Q: How can a binder grip a helical surface that mixes acidic and basic side chains with exposed aromatic rings? That is the problem posed by this site on a Streptomyces PucR C-terminal helix-turn-helix domain-containing protein.

The target is: MTAPTSLNTALAQARHALAAAPAPAPPVAGLRDLGGLALLLAGVPADVRDVYRTTVLGPLPGAGRGSGAMLLETLEVFLAHDCSWTRTAEALHIHVNTVHYRVERIEVLTGRDLSRPDDRVDLRAALLCR

The starting nanobody is: QVQLVESGGALVQPGGSLRLSCAASGFTVRSNSMRWYRQAPGKEREWVAGILPNTDITKYEDSVKGRFTISRDDARNTVYLQMNSLKPEDTAVYYCAKTDPSDGDYPTGYWGQGTQVTVSS

Predicted complex (target, then binder):
């Protein structure tokens, strides 16, 4: 099974699953009270979220010797700081060279390019599907 | 045995251009993460650019983005760093490095000897 290569592919899969889901759609007022992407994903069945998450993150969560948790935290912080090397280093209290190294490991493990908006959205969505 | 040999460092004027080479042996550059670092006198070694394995995806430190280009030649097993619009603050010893996915937070054990780049009038 090949991993999805873009947000469009992942969104098409998520939209298809939402159309097939038996649960009722959330009320419109509830949608306005929740974050957009997290709200969309809350209606996706757990099986579909699990397939999406494992497809996008690949071996990242299981990276050897427990480094998967560290890399996932770094990914979350990096995305939260607009993919800024320096702000991520400050937020994690680590050297900026370490951020560059960890981000490279994330990209190699996931096959994603964090300089691309489509890949950033896929990674953020996959993190929300945990 | 893994070896990395940097070359192409020179004295150039500000605004000039220079291409560095990193000849690799003992492994295939295409299947490995390859990086350039630099170290100015009295400063820590800093990451400059990287190219991801088996892709054309390249990454750059903010201060060199738009001026430097990393590339590789699979047939020659060589990595390049094209440096344009050079500034005096680019003066440093430049190192090529190979990373191992099993490494911790920093690449270990696979560095070249470095090549000196000096940018001055």
């Amino acid at each position: 099974m090949t991993a999805p290569t873009s947000l469009n592919t992942a969104l098409a899969q998520a939209r298809h699953a939402l159309a097939a889901a038996p649960a009722p759609a959330p009320p419109v007022a509830g949608l306005r009270d929740l974050g957009g992407l997290a709200l969309l994903l809350a209606g996706v069945p757990a099986d579909v979220r699990d397939v999406y998450r494992t497809t996008v993150l690949g071996p990242l969560p299981g990276a050897g010797r427990g480094s998967g948790a560290m890399l996932l935290e770094t990914l979350e912080v990096f995305l939260a700081h607009d993919c800024s090397w320096t702000r991520t280093a400050e937020a994690l209290h680590i050297h900026v060279n370490t951020v560059h190294y960890r981000v490279e490991r994330i990209e190699v493990l996931t096959g994603r390019d964090l300089s691309r908006p489509d890949d950033r959205v896929d990674l953020r969505a996959a993190l929300l599907c945990r | 045995q893994v070896q990395l040999v940097e070359s192409g460092g020179a004295l150039v004027q500000p605004g000039g251009s220079l291409r560095l080479s990193c000849a690799a042996s003992g492994f295939t550059v295409r299947s490995n993460s390859m990086r350039w670092y630099r170290q100015a006198p009295g400063k820590e070694r800093e990451w400059v650019a990287g190219i991801l394995p088996n892709t054309d995806i390249t990454k750059y430190e903010d201060s060199v983005k738009g001026r430097f280009t990393i590339s590789r030649d699979d047939a020659r097993n060589t990595v390049y760093l094209q440096m344009n619009s050079l500034k005096p603050e680019d003066t440093a010893v430049y190192y090529c490095a190979k990373t191992d996915p099993s490494d911790g937070d920093y690449p270990t054990g696979y560095w070249g000897q470095g090549t000196q780049v000096t940018v001055s009038s």

A: The structures here are computed, so every effect on binding is a prediction and not a measurement. Numbering runs sequentially along each chain, without an antibody scheme. At the start, the binder's CDR1 loop meets target E104, CDR2 lies by E107, V108 and D113, and CDR3 gathers around Y101. Each mutant is built on, and compared with, the best design so far, called the template.

Q: Take S to K at position 33, I to N at 57 and D to W at 105. S33 hydrogen-bonds to target E104, I57 rests on D113, and D105 touches T98 and pairs with R102. Do these swaps make a weaker binder?

A: Yes, a far weaker one is predicted, with no reliable pose. Losing a hydrogen bond and a salt bridge together may be why, though no single swap can be blamed.

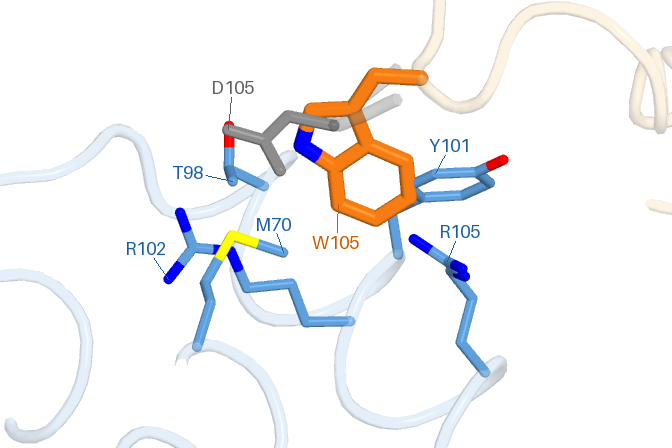
D to W at 105, overlaid on the template's pose near target T98, Y101 and R102, with the old side chain gray, the new orange and target residues blue. Each close-up shows one of several predicted models, with close polar atoms joined by dashes; the discussion ignores those that don't recur across predictions.

Q: I can only afford improvements. Does R to S at position 35 with D to S at 103 qualify? Both old residues touch target Y101, and R35 forms a salt bridge with E104.

A: It doesn't; predicted binding goes down. S103 makes a backbone hydrogen bond to target Y101, but S35 hardly reaches E104. A short, neutral serine probably cannot replace arginine's charge pairing.

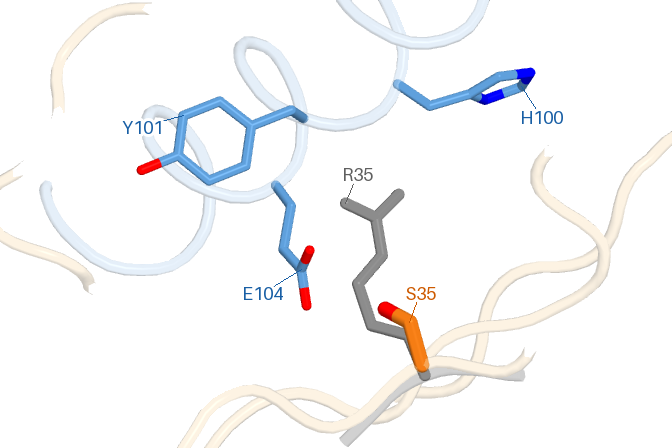
R to S at 35, beside target H100, Y101 and E104.

Q: Consider S to A at position 33, K to N at 59 and Y to R at 106. S33 bonds to target E104, K59 pairs with E107 and D113 and bonds to S115, and Y106 grazes N97 and Y101. Harmful or helpful?

A: Very harmful in the prediction, which finds no convincing placement. Removing both a hydroxyl and a positive charge plausibly leaves the target's acids short of partners.

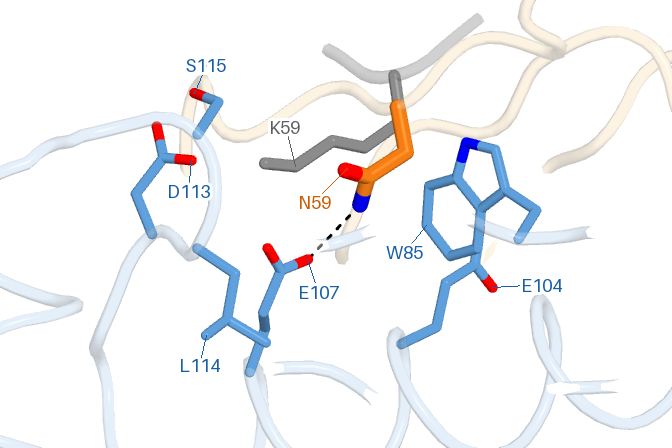
K to N at 59, near target E107, D113 and S115.

Q: Hypothetically, would L to T at position 52 with G to A at 109 be worse or better? L52 lies against target E107, while G109 has no lasting contact.

A: Better, as modelled, and this becomes the template. T52 rests on target V108, while A109 still lacks a steady partner. Binder W47 and K59 gain target W85, and I57 gains E107, although binder T99 and D100 lose their hold on Y101. The smaller threonine may let CDR2 settle differently, but its effect isn't isolated.

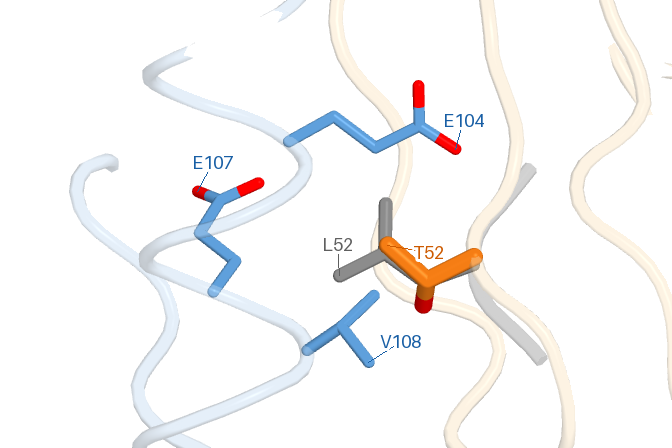
L to T at 52, beside target E104, E107 and V108.

Q: Classify binding after I to Y at position 57 and G to D at 104: increased, decreased or unchanged? I57 contacts target E107 and D113, and G104 skims M70 and Y101.

A: Sharply decreased, by prediction. With no trustworthy pose, contacts cannot explain it. An acid replacing flexible glycine might disturb CDR3, or the tyrosine might fit poorly.

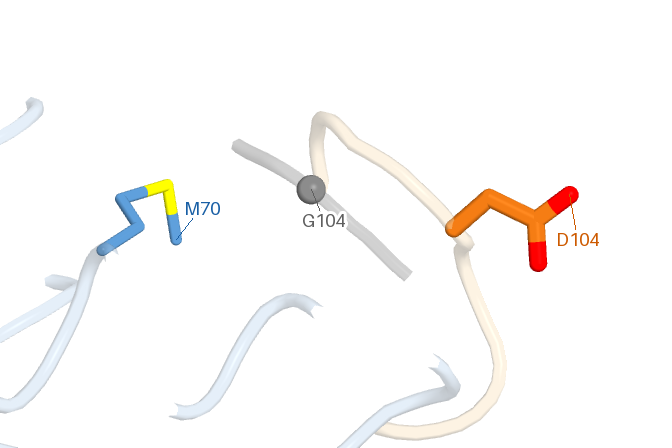
G to D at 104, overlaid on the template's pose near target M70.

Q: Statement: T to L at position 52 with I to R at 57 would impair recognition. T52 currently touches target V108, and I57 touches E107 and D113. True?

A: True, recognition is expected to suffer. L52 meets target E104 and V108, and R57 touches D113 and hydrogen-bonds to the R112 backbone. However, binder K59 loses its packing against target W85, E107 and L114, which may outweigh the new bond.

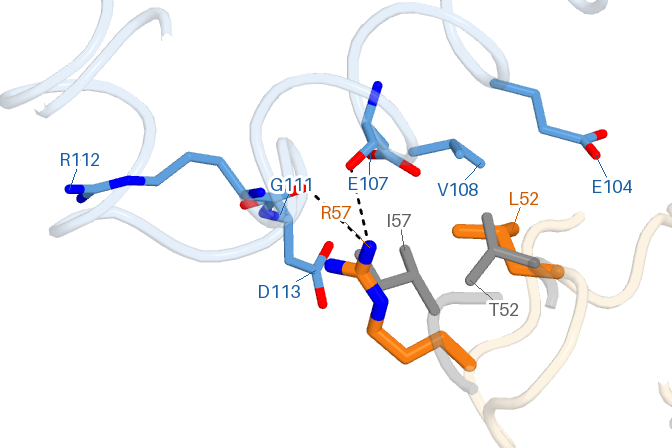
I to R at 57 and T to L at 52, near target E104, V108, R112 and D113.

Q: Does T to S at position 99 with G to S at 104 weaken the binder? T99 only brushes target E104, as G104 does M70 and Y101.

A: Yes, it is predicted to be weaker. Both serines make only glancing contact, while binder D105 loses target T98 and R102, and S102 loses its backbone bond to Y101. The cost seems indirect, perhaps through a shift in CDR3.

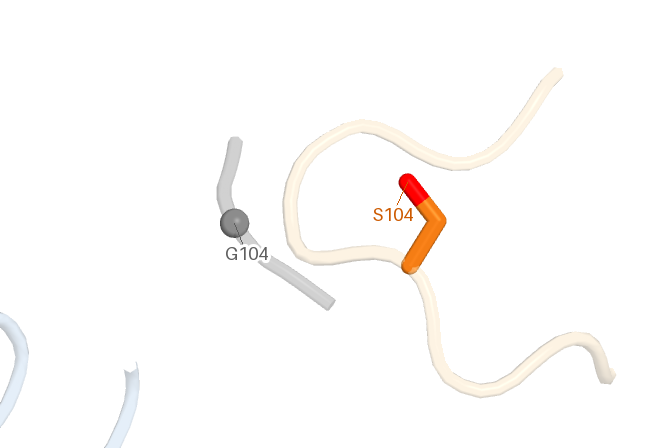
G to S at 104, with the template overlaid on the mutant's pose and no target residue close enough to draw.

Q: Would I to V at position 57 with P to Y at 101 qualify as an improvement? I57 sits against target E107 and D113, and binder P101 scarcely meets target Y101.

A: No; computed binding falls steeply. V57 keeps only target D113. The new tyrosine lies against target Y101 and R105 and bonds to E104, yet binder D105 and S102 again lose their partners. New contacts apparently need not repay the ones they displace.

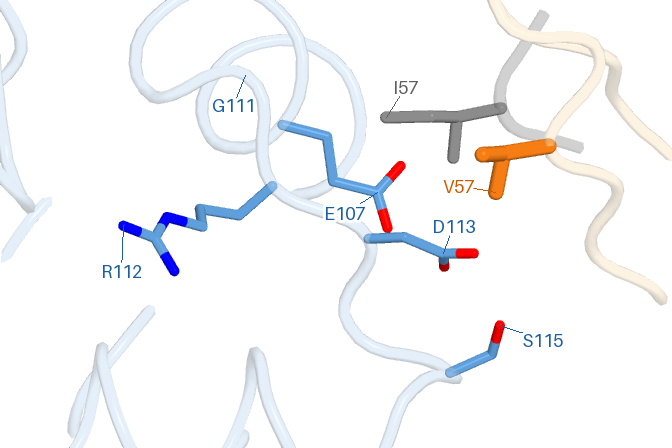
I to V at 57, near target E107 and D113.

Q: Next is K to M at position 59, T to K at 99 and D to Q at 103. K59 touches target W85 and L114 and pairs with E107 and D113. T99 grazes target E104, and D103 grazes G64 and R65. Does this harm or help the complex?

A: It is predicted to do great harm, leaving no dependable pose. Methionine resembles lysine's hydrocarbon stem but lacks its charge, so lost salt bridges are one likely contributor.

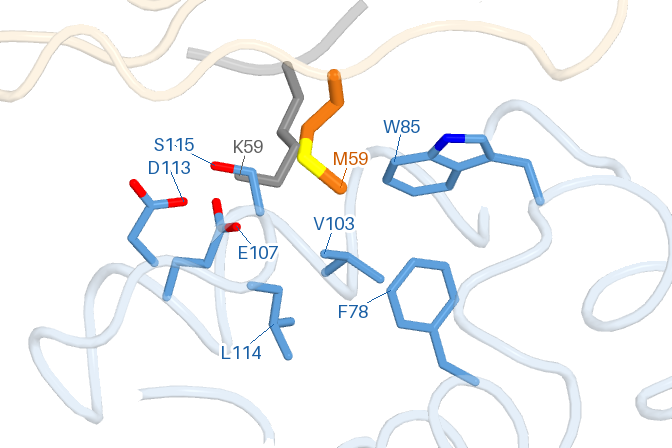
K to M at 59, among target W85, E107, D113 and L114.

Q: Suppose the swaps are I to F at position 57 and P to L at 101. I57 still contacts target E107 and D113, and P101 just brushes target Y101. Worse or better?

A: Better in the model, and both are carried forward. F57 spreads across target E107, G111, R112 and D113, while L101 meets Y101, E104 and R105. Binder T52 trades target V108 for a hydrogen bond to E107, and K59 shifts from D113 toward E104. Broader packing probably helps, since even charged residues offer carbon surfaces to rest on.

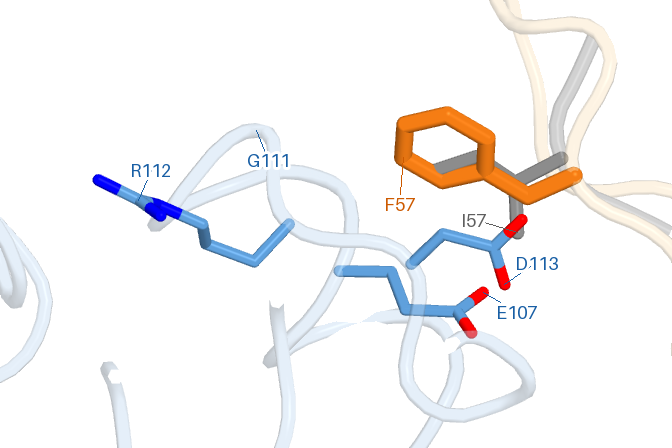
I to F at 57, beside target E107, G111, R112 and D113.

Q: How would you classify T to L at position 52, F to I at 57 and T to I at 99? T52 touches target E104 and bonds to E107, F57 covers E107 and the G111 to D113 loop, and T99 skims Y101.

A: Predicted binding is greatly decreased. L52 touches target E104 and E107 without the hydrogen bond, I57 holds only D113, and I99 meets Y101. Binder K59 and Y60 also lose their contacts with target W85. A loosened CDR2 is the likeliest reading.

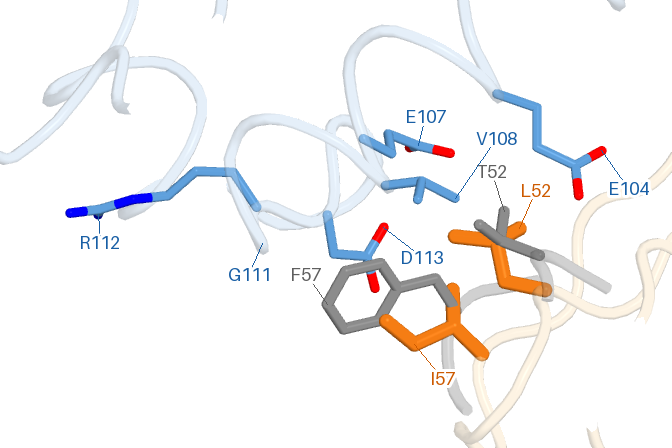
F to I at 57 and T to L at 52, near target E104, E107 and D113.

Q: Statement: G to E at position 50 with Y to I at 106 would impair recognition. G50 has no steady contact, and Y106 hardly touches target T98. True?

A: True, and severely so in the prediction, with no credible pose. Glutamate may bring bulk and negative charge too near target E104, or Y106 may support the shape of CDR3.

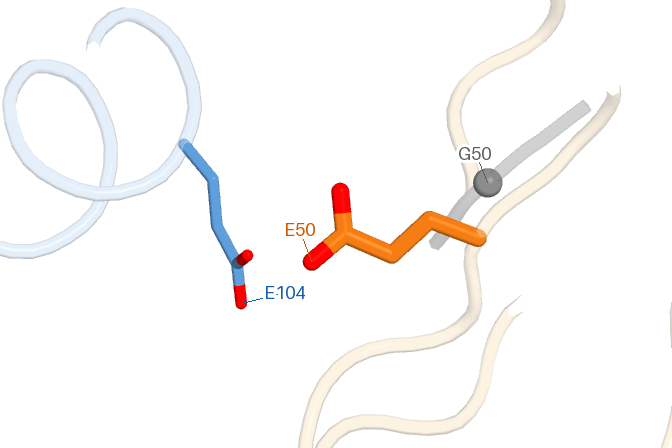
G to E at 50, near target E104.

Q: Is the binder weaker with K to L at position 59, T to V at 99 and L to Y at 101? K59 rests on target W85 and pairs with E104 and E107, T99 grazes target Y101, and L101 contacts that tyrosine, E104 and R105.

A: Yes, it is expected to be much weaker, and its placement is uncertain. Asparagine, methionine and now leucine at 59 all accompany this result, suggesting the charge matters, although each comes with other swaps.

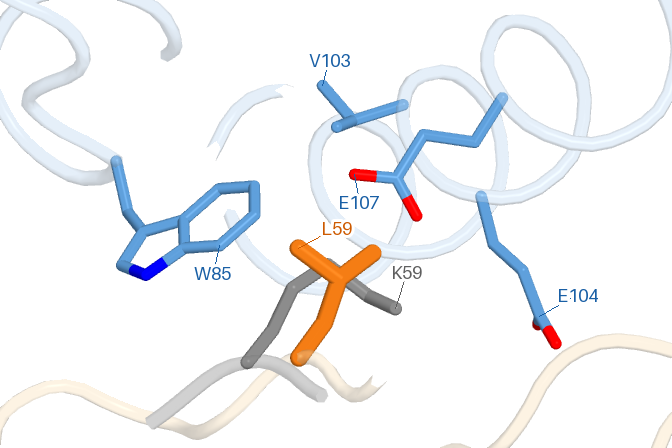
K to L at 59, among target W85, V103, E104 and E107.

Q: If only gains are worth paying for, does T to L at position 52 with G to N at 104 qualify? T52 touches target E104 and bonds to E107, while G104 skims Y101 and R105.

A: It doesn't; modelled binding drops a long way. L52 contacts target E104, E107 and V108, and N104 finds no stable partner. Binder F57 loses its packing against target E107, as K59 does against E104. Leucine lacks threonine's hydroxyl and may crowd its neighbors.

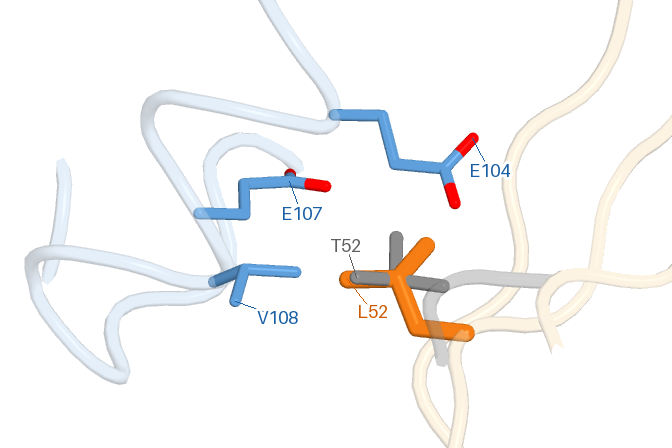
T to L at 52, beside target E104, E107 and V108.

Q: What about T to L at position 99, D to E at 100 and G to S at 104? T99 brushes target Y101, D100 has no lasting contact, and G104 brushes Y101 and R105. Harmful or helpful?

A: Helpful, by prediction, and this mutant becomes the template. L99 and E100 only graze target Y101, while S104 makes a backbone hydrogen bond to R105. Binder L101 gives up target E104. The new bond may steady CDR3, but the same serine fares worse alongside S99 on an earlier template, so any benefit seems to depend on context.

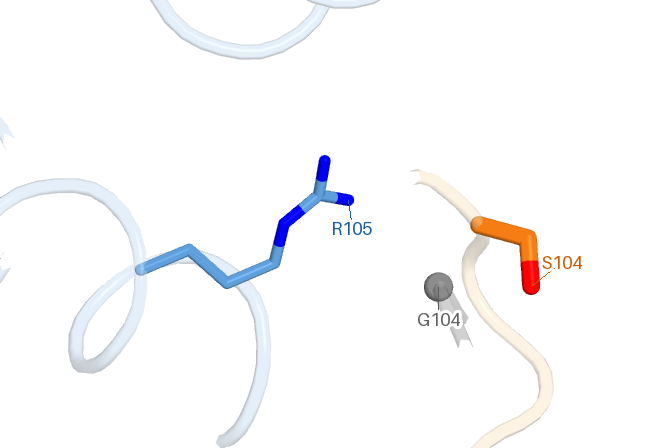
G to S at 104, beside target R105.

Q: Imagine S to L at position 33, P to N at 53 and P to L at 107. S33 bonds to target E104, P53 lies on E104 and V108, and P107 on Y101. Would binding be worse or better?

A: Far worse, as computed, with no reliable arrangement of the complex. Leucine cannot supply serine's hydrogen bond, and replacing the prolines may loosen both their loops.

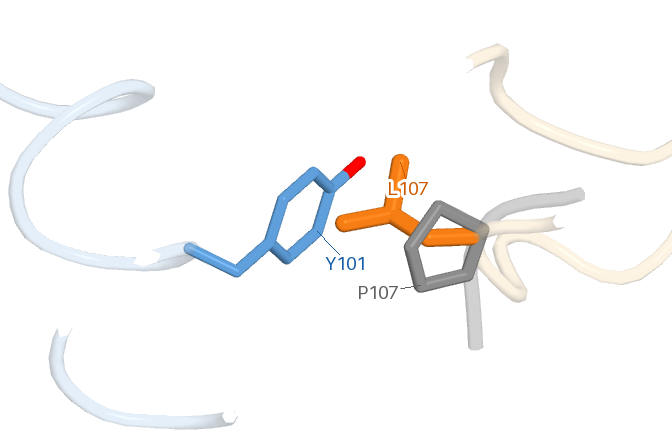
P to L at 107, overlaid on the template's pose near target Y101.

Q: Classify T to L at position 52, F to I at 57 and E to D at 100. T52 touches target E104 and bonds to E107, F57 spans E107 and G111 to D113, and E100 skims Y101.

A: Strongly decreased binding is predicted. L52 touches target E104 and E107 without bonding, I57 retains only D113, and D100 has no steady contact. Binder R35, E44 and R45 gain hydrogen bonds, but P53 and K59 lose packing against target E104, and K59 also leaves W85. Again, the fit of CDR2 appears to count for more.

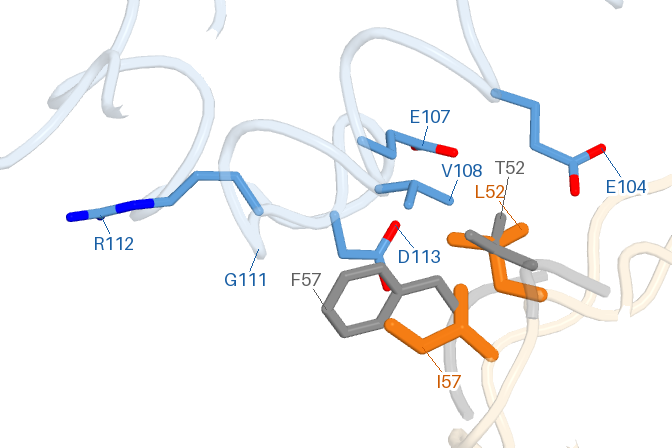
F to I at 57 and T to L at 52, with target E104, E107 and G111 to D113.

Q: Which design comes out best overall?

A: The template carrying T52, F57, L99, E100, L101, S104 and A109. It is predicted to bind far better than the starting nanobody, with a confidently modelled interface.

Its sequence is: QVQLVESGGALVQPGGSLRLSCAASGFTVRSNSMRWYRQAPGKEREWVAGITPNTDFTKYEDSVKGRFTISRDDARNTVYLQMNSLKPEDTAVYYCAKLELSDSDYPTAYWGQGTQVTVSS

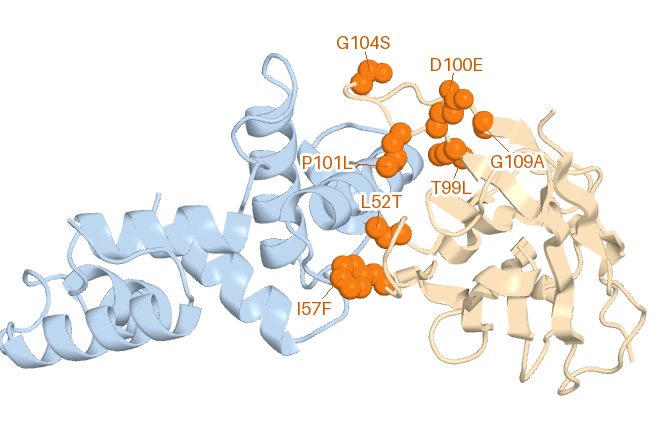
The whole final complex, with the target pale blue, the binder pale orange and side chains that differ from the start as orange spheres.

Q: So what does this target want from a binder?

A: The predictions favor polar partners for target E104 and E107: small hydroxyl side chains at binder 33 and 52, and positive charges at 35 and 59. Around these they favor packing, with binder F57 over the target's G111 to D113 loop, W47 against W85 and H100, P53 against V108, and P107 against Y101. CDR3 does best with an acid at 105 paired to target R102, and with residues 102 to 104 placed for backbone hydrogen bonds to target R105.

They disfavor removing the charge at 35 or 59, replacing S33, returning to leucine at 52, shrinking F57, putting an acid at 50, or pulling binder D105 off its salt bridge. Because every mutant combines swaps, each of these preferences remains an inference.